Mutating a nanobody against a bacterial tetratricopeptide repeat protein

The target was a bacterial tetratricopeptide repeat protein, with this sequence: MSTETHTNASEEPVQASVSLGVADLLKEGDGLAREKKWSEALERYRAAVAFEPANAHIHFLIGSCHFKLNEGPQAREALFRAVSLDPANEKIRTWIYRITGMYPGGQVPEA

The starting nanobody, numbered sequentially rather than by an antibody scheme, was: DVQLVESGGGLVQPGGSLRLSCAASESISGEYANAWYRQGPGEQRELVAVIFSEGKKVYADSVKGRFTISRDNAKNMVYLLMSNLRPEDTAVYYCNRLSYSPWGQGTQVTVSS

Structure prediction before any mutation:
Amino acid sequence: MSTETHTNASEEPVQASVSLGVADLLKEGDGLAREKKWSEALERYRAAVAFEPANAHIHFLIGSCHFKLNEGPQAREALFRAVSLDPANEKIRTWIYRITGMYPGGQVPEA
Amino acid sequence: DVQLVESGGGLVQPGGSLRLSCAASESISGEYANAWYRQGPGEQRELVAVIFSEGKKVYADSVKGRFTISRDNAKNMVYLLMSNLRPEDTAVYYCNRLSYSPWGQGTQVTVSS
Repeated sequence: MSTETHTNASEEPVQASVSLGVADLLKEGDGLAREKKWSEALERYRAAVAFEPANAHIHFLIGSCHFKLNEGPQAREALFRAVSLDPANEKIRTWIYRITGMYPGGQVPEA
Repeated sequence: DVQLVESGGGLVQPGGSLRLSCAASESISGEYANAWYRQGPGEQRELVAVIFSEGKKVYADSVKGRFTISRDNAKNMVYLLMSNLRPEDTAVYYCNRLSYSPWGQGTQVTVSS
């Protein structure tokens, strides 16, 4: 694992403030989502995606939160971003079709 | 639409301190996350600090222990207190609501001896 020590030295900050590590933000966001705190989960996922803007999974989570918040246009934007970043992932494409009625790369049957 | 205006940048020596301010153009509650980003010359804009809607704070590893984000809801202000500044902190700093708001002009911070 990475270069950090387990001490509380200035160069290895393990403190009350949470690191902007992607894994920690996703774990926290997932916990909030399980509690149906969609807006708070979305905040974590948006922070995480700033670190990994090409991570399709994070964009998918963002879209899922927007969907739960009944924010259709934002949900579709994030979900299509997710599939554009990982177009070979049939699980993501199938999920997007089930949620949006649109199959990425093809004609939208709904309209 | 909320607009956020950054200020407080300037030229500072390594090891110095600076406080950036972010003023909202419309009334805000403390119910939204607020964040500071920075963009150095030829670099991508990167997230450096977040204060979440419930008050939890997180920082990029590169600034942890040196930067402090805070919020004053009564004044509709967000702050970034920067200490022990280094040349690599040179950047245009932007505040934003995790991409919920339009980007402002930013405020330039230059750390040079």

All structures and binding effects were computational predictions, not experimental measurements.

The first mutation, p.Val58His, replaced a valine in the binder's CDR2 loop that rested against target Leu20. It yielded a binder predicted to grip the target more firmly than the starting design. The histidine reached target Val18, Leu20 and Leu25 and hydrogen-bonded to Glu28, while binder Lys64 gained contact with target Ser17. A larger ring with polar nitrogens probably suited this nonpolar patch with its charged edge. This variant became the parent sequence, the best so far and the basis for further mutation.

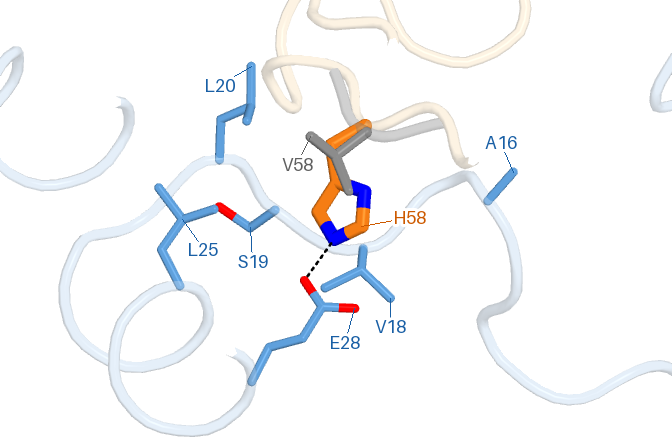
The p.Val58His site near target Val18, Leu20, Leu25 and Glu28, with the old side chain gray, the new one orange and target residues blue. Dashes in these pictures mark polar contacts in a single prediction; a bond that most other predictions lack is treated as absent in the text.

Next, p.Glu31Asp shortened a CDR1 residue that grazed target Glu43, and p.Tyr100Phe removed the hydroxyl from a CDR3 ring lying against target Arg46. In this variant, predicted recognition of the target was essentially intact. Asp31 made no lasting contact, and Phe100 still met Arg46, suggesting that the hydroxyl was dispensable. The parent sequence was kept.

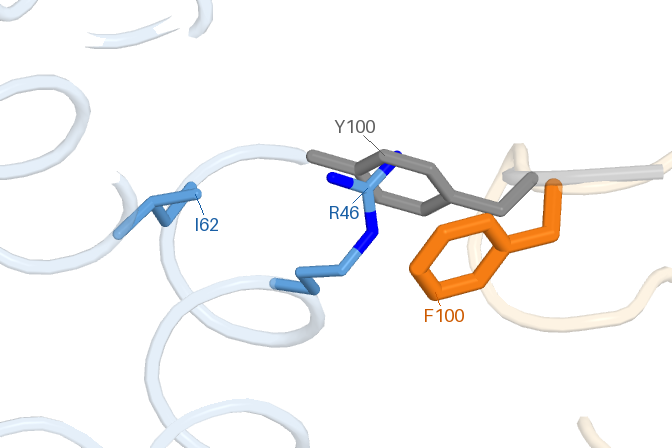
The p.Tyr100Phe site with target Arg46 and Ile62.

Binder Tyr32 in CDR1 only brushed target Glu43, whereas His58 touched Val18, Leu20, Leu25 and Glu28. When the binder was edited by p.Tyr32Asn and p.His58Thr, it was predicted to bind less strongly. Asn32 still brushed Glu43, but Thr58 reached only Leu20. The shorter side chain at 58 was the likelier cause, although the mutations were not separated. Neither was retained.

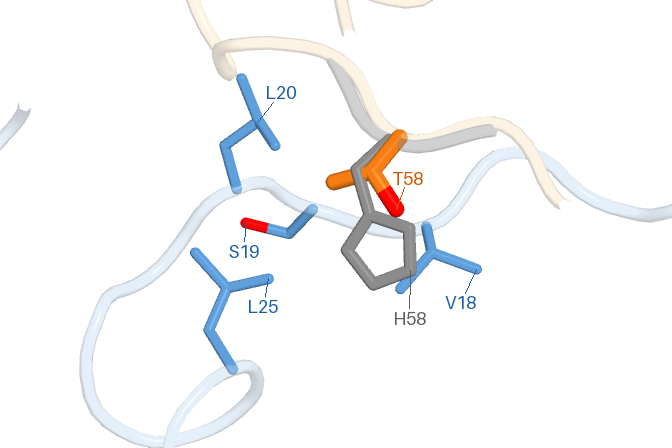
The p.His58Thr site with target Val18, Leu20 and Leu25, the old binder laid onto the new pose.

The mutation p.Phe52Trp enlarged a CDR2 ring that sat on target Glu43, Arg44 and Ala47. It yielded a binder expected to grip far less firmly than the parent sequence. Trp52 added target Leu25, and binder Glu54 met target Glu40, but His58 lost target Val18 and its hydrogen bond to Glu28, and framework Leu47 lost target Ala47. The bulkier ring apparently disturbed its neighbors, and it was discarded.

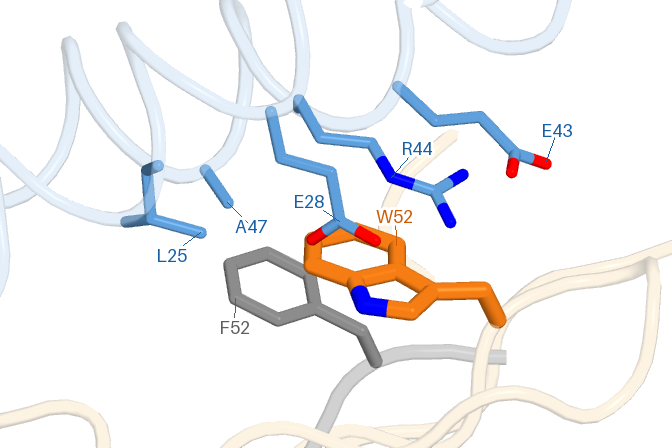
The p.Phe52Trp site with target Leu25, Glu28, Glu43, Arg44 and Ala47.

Ala33, in the binder's CDR1, lay against target Glu43. In the p.Ala33Tyr variant, modelled recognition was much poorer. The binder shifted, with Tyr33 lying on target Arg46 and Ala47 instead. Binder Leu47, Lys64 and Leu98 lost their respective contacts with target Ala47, Ser17 and Glu43. There was probably too little room for a large ring, so alanine stayed.

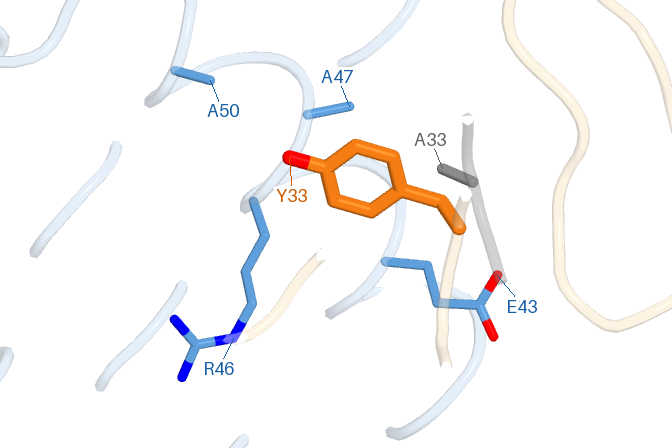
The p.Ala33Tyr site with target Glu43, Arg46, Ala47 and Ala50.

The mutations p.Tyr32His and p.Glu54Asp were made together. Binder Tyr32 skimmed target Glu43, while Glu54 in CDR2 formed a salt bridge with target Arg44 but lay near the like charges of Glu40 and Glu43. So edited, the binder was predicted to bind more strongly. His32 remained marginal, and the shorter Asp54 kept the salt bridge without approaching the two acids. Reduced repulsion was a plausible explanation, though neither mutation was tested alone. The gain came even though binder Leu47 left target Leu20 and His58 gave up Val18 and its hydrogen bond to Glu28. This variant became the parent sequence.

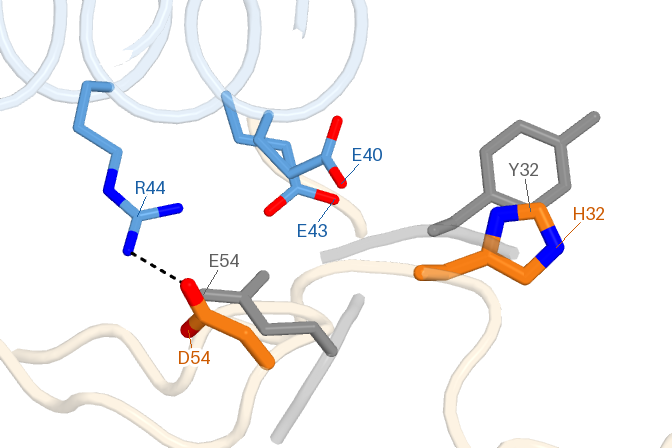
The p.Glu54Asp and p.Tyr32His sites with target Glu40, Glu43 and Arg44.

Binder His58 now rested on target Gly21, Leu25 and Phe51, and Leu98 in CDR3 on Glu43, Arg46 and Ala47. Combining p.His58Thr with p.Leu98Tyr yielded a binder computed to hold the target far less firmly. The pose moved, Thr58 had no steady partner, Tyr98 kept only Arg46, and binder Tyr100 lost that arginine. Shrinking one contact residue while enlarging another probably spoiled the fit, and both mutations were dropped.

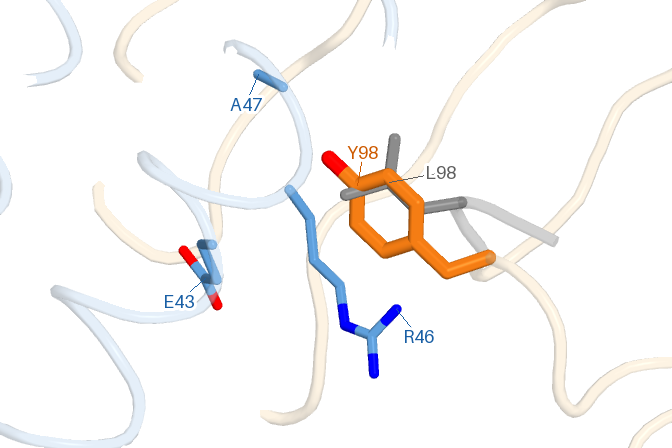
The p.Leu98Tyr site with target Glu43, Arg46 and Ala47, the old binder laid onto the new pose.

Another variant paired p.His58Gln, at the ring touching target Gly21, Leu25 and Phe51, with p.Tyr100Ala, at the ring touching Arg46. Its predicted recognition of the target was poorer. Gln58 met Leu20 and Leu25, while Ala100 made no persistent contact. Losing either flat surface could have been responsible, and the parent sequence stood.

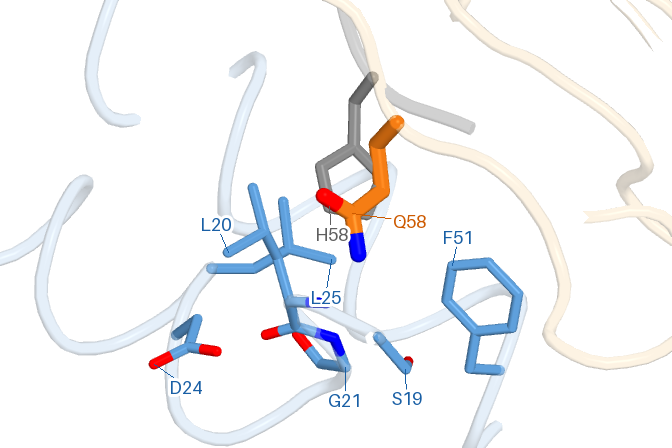
The p.His58Gln site with target Leu20, Gly21, Leu25 and Phe51.

In the parent sequence, Phe52 covered target Leu25, Glu43, Arg44 and Ala47, and Leu98 shared Glu43 and Ala47 and also touched Arg46. With p.Phe52Trp and p.Leu98Phe, the binder was expected to bind much less strongly. No reliable binding arrangement emerged, so contacts could not be assigned. Added bulk on the same stretch of target helix may have caused crowding. The pair was rejected.

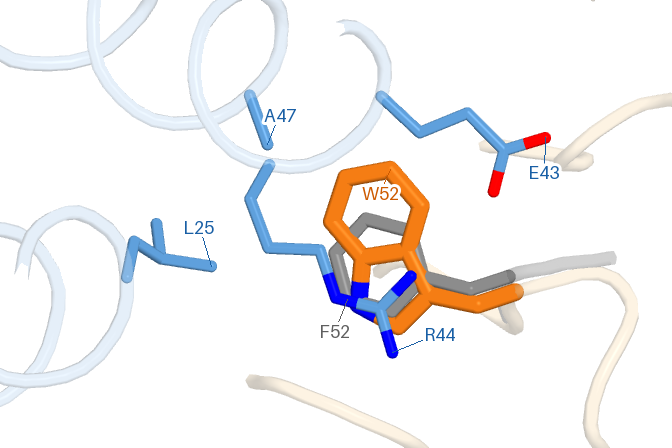
The p.Phe52Trp site with target Leu25, Glu43, Arg44 and Ala47, the variant laid onto the earlier design's pose.

The mutation p.Phe52Tyr added only a hydroxyl to the ring spanning target Leu25, Glu43, Arg44 and Ala47. It yielded a binder predicted to grip far less firmly. Tyr52 kept the other contacts but lost Leu25, suggesting that a polar tip fitted poorly near that leucine. Phenylalanine was retained.

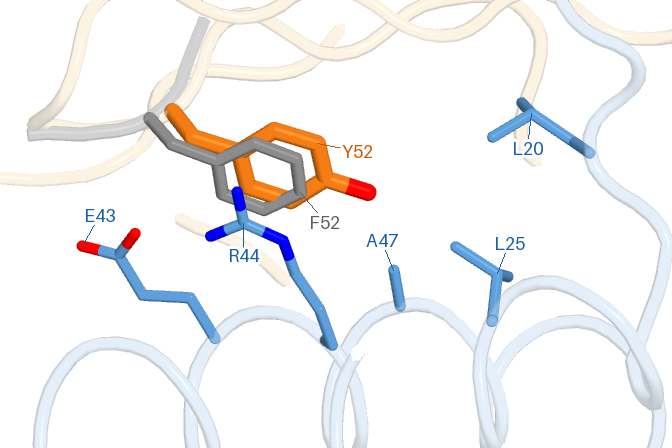
The p.Phe52Tyr site with target Leu25, Glu43, Arg44 and Ala47.

The mutation p.Lys56Glu reversed the charge of a CDR2 residue then in faint contact with target Glu28 and Arg44, and p.His58Phe replaced the ring on Gly21, Leu25 and Phe51. In this variant, computed recognition was poorer. Phe58 preserved the histidine's contacts, while Glu56 formed a salt bridge with Arg44 but sat near the negative Glu28. Repulsion may have outweighed the new bridge, though Phe58 could also have contributed. Neither was carried forward.

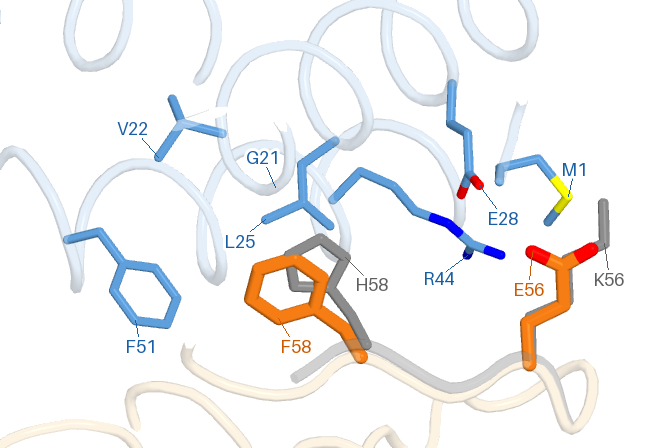
The p.His58Phe and p.Lys56Glu sites with target Gly21, Leu25, Glu28, Arg44 and Phe51.

With p.Phe52Thr, a small polar residue replaced the binder's ring over target Leu25, Glu43, Arg44 and Ala47. The binder was predicted to bind far less strongly, and could not be placed on the target with confidence. Threonine was presumably too small to cover this surface, and it was not adopted.

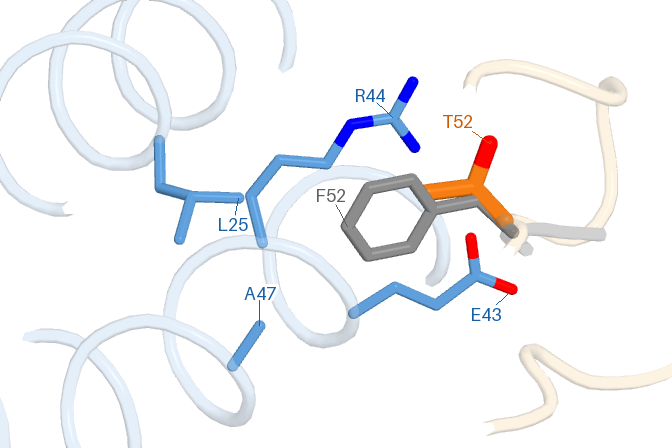
The p.Phe52Thr site with target Leu25, Glu43, Arg44 and Ala47.

The mutation p.Phe52Trp was then made alone in the current parent sequence, at the same ring on target Leu25, Glu43, Arg44 and Ala47. It yielded a binder with a far weaker predicted grip and no dependable pose. Because larger, smaller and more polar replacements had all fared badly, the site appeared closely matched to phenylalanine, which stayed.

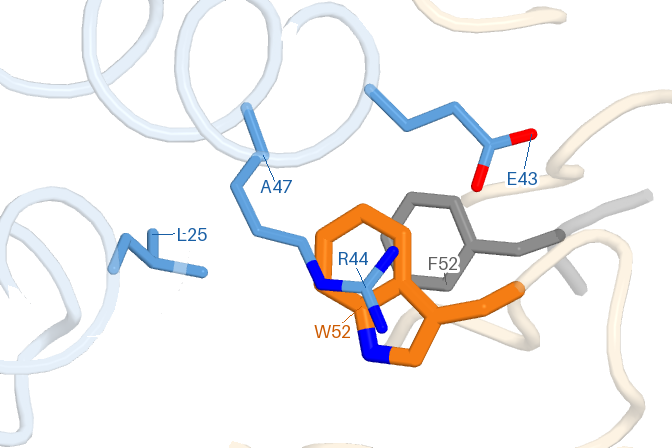
The p.Phe52Trp site with target Leu25, Glu43, Arg44 and Ala47.

The mutation p.Val50Asp charged a CDR2 position with no regular target contact, and p.Leu98Phe enlarged the residue on target Glu43, Arg46 and Ala47. In this variant, modelled recognition was much poorer, and the binder's position was uncertain. Either an ill-placed charge or excess bulk might have been to blame. Both mutations were set aside.

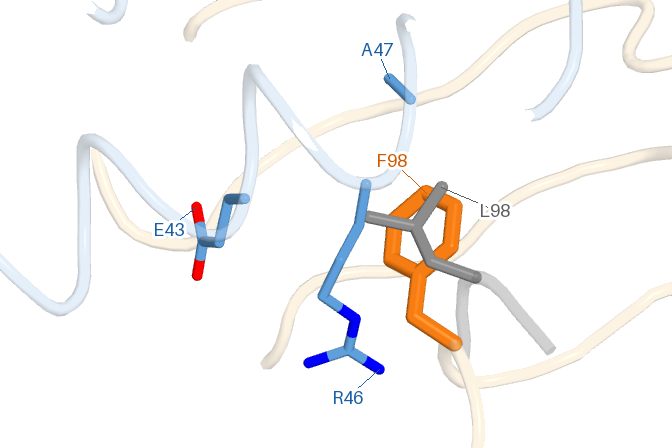
The p.Leu98Phe site with target Glu43, Arg46 and Ala47, the variant laid onto the earlier design's pose.

Binder Val50, which had no steady target partner, was next changed alone. Edited by p.Val50Asn, the binder was expected to bind far less strongly, again without a trustworthy pose. Contacts did not explain this, but the nonpolar valine may have supported neighboring binding residues in a way that neither asparagine nor aspartate could. It was kept.

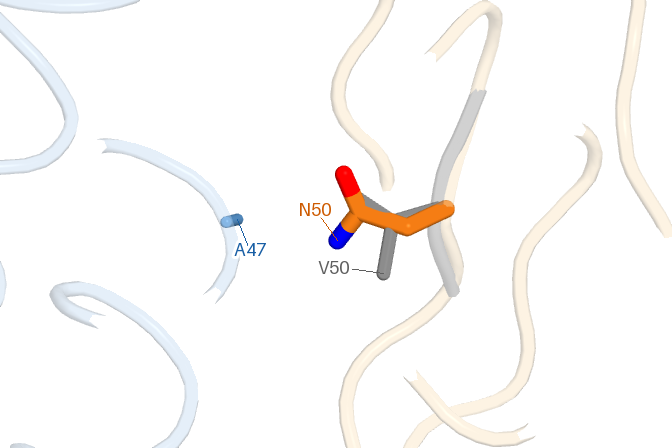
The p.Val50Asn site with target Ala47, the variant laid onto the earlier design's pose.

The mutation p.Ser99Gly removed a CDR3 side chain that made no sustained contact with the target. It yielded a binder predicted to grip more firmly than the parent sequence. Gly99 made no steady contact either, so the interface offered no direct explanation. Glycine's backbone freedom may have helped to seat binder Leu98 next door. This variant became the parent sequence.

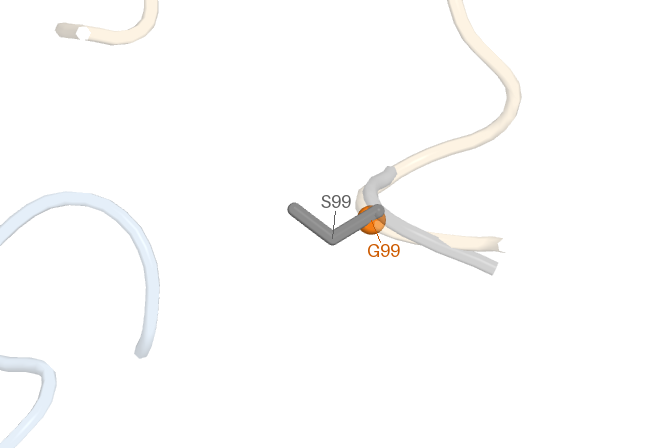
The p.Ser99Gly site, the old binder laid onto the new pose, with no target residue close enough to be drawn.

Binder Tyr59 in CDR2 had no stable target contact at this stage. In the p.Tyr59Ile variant, predicted recognition was about the same. Ile59 was similarly unengaged, which probably explained the tolerance, and the parent sequence was left unchanged.

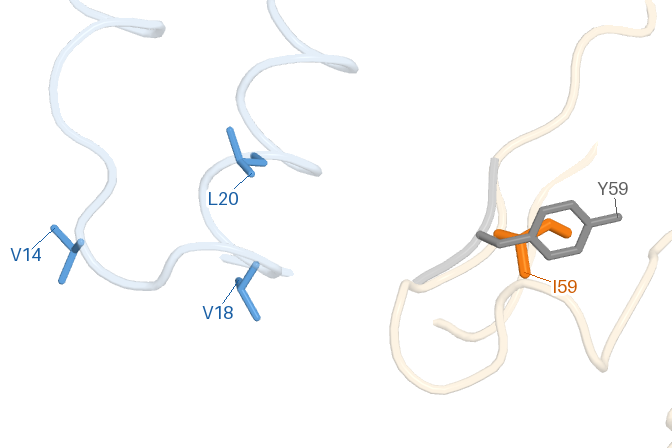
The p.Tyr59Ile site with target Val14, Val18 and Leu20.

Binder Lys56 now formed a salt bridge with target Glu28. When edited by p.Lys56Phe, the binder was computed to bind much less strongly, and no convincing pose was found. An uncharged ring could not supply that ionic pairing, a likely reason for the loss. Lysine remained.

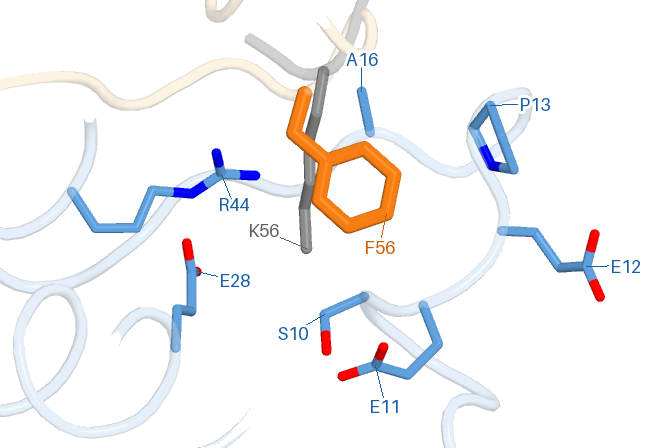
The p.Lys56Phe site with target residues including Glu28 and Arg44.

The mutation p.Lys56Pro removed the lysine paired with target Glu28, and p.Leu98Asn replaced the leucine on Glu43, Arg46 and Ala47. Together they yielded a binder predicted to grip far less firmly. Pro56 merely grazed target Arg44, while Asn98 touched Arg46 and hydrogen-bonded to the Glu43 backbone. Binder Asp54 came up against target Glu40 and near Glu43, Ala33 lost its backbone hydrogen bond to Glu43, and Leu47 lost target Ala50. The new hydrogen bond apparently could not offset the lost salt bridge and nonpolar contacts, and the variant was discarded.

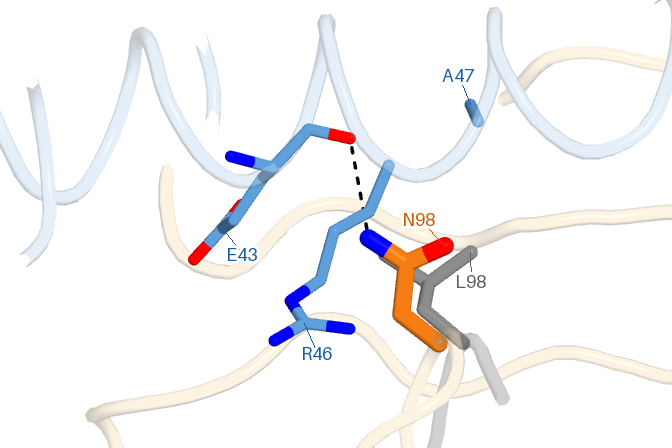
The p.Leu98Asn site with target Glu43, Arg46 and Ala47.

The best design overall carried p.Tyr32His, p.Glu54Asp, p.Val58His and p.Ser99Gly. It had a confidently modelled interface and was predicted to bind far better than the starting nanobody.

Its sequence was: DVQLVESGGGLVQPGGSLRLSCAASESISGEHANAWYRQGPGEQRELVAVIFSDGKKHYADSVKGRFTISRDNAKNMVYLLMSNLRPEDTAVYYCNRLGYSPWGQGTQVTVSS

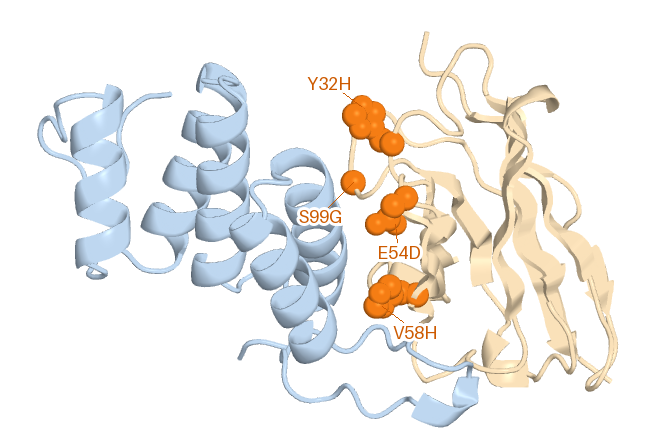
The final complex, with the target pale blue, the binder pale orange and the side chains that differ from the start as orange spheres.

For this largely helical site, the predictions favored closely fitted nonpolar side chains: binder Phe52 over target Leu25, Glu43, Arg44 and Ala47, Leu98 over Glu43, Arg46 and Ala47, and framework Leu47 over Ala47, Ala50 and Phe51. Target Glu43 also took hydrogen bonds from binder Ser53 and the backbone of a small Ala33. Around these contacts, the predictions favored a short acid at binder position 54 for target Arg44, lysine at 56 for Glu28, and histidine at 58 against Leu25. Valine at 50 and glycine at 99 were preferred despite lacking steady contacts, while 31 and 59 tolerated the changes tried, as did 100 when it stayed aromatic. The predictions disfavored bulk at 33, any tested replacement of Phe52, polar residues at 50 and loss of the positive charge at 56. Replacing Leu98 was also disfavored, although it was only tried alongside other mutations.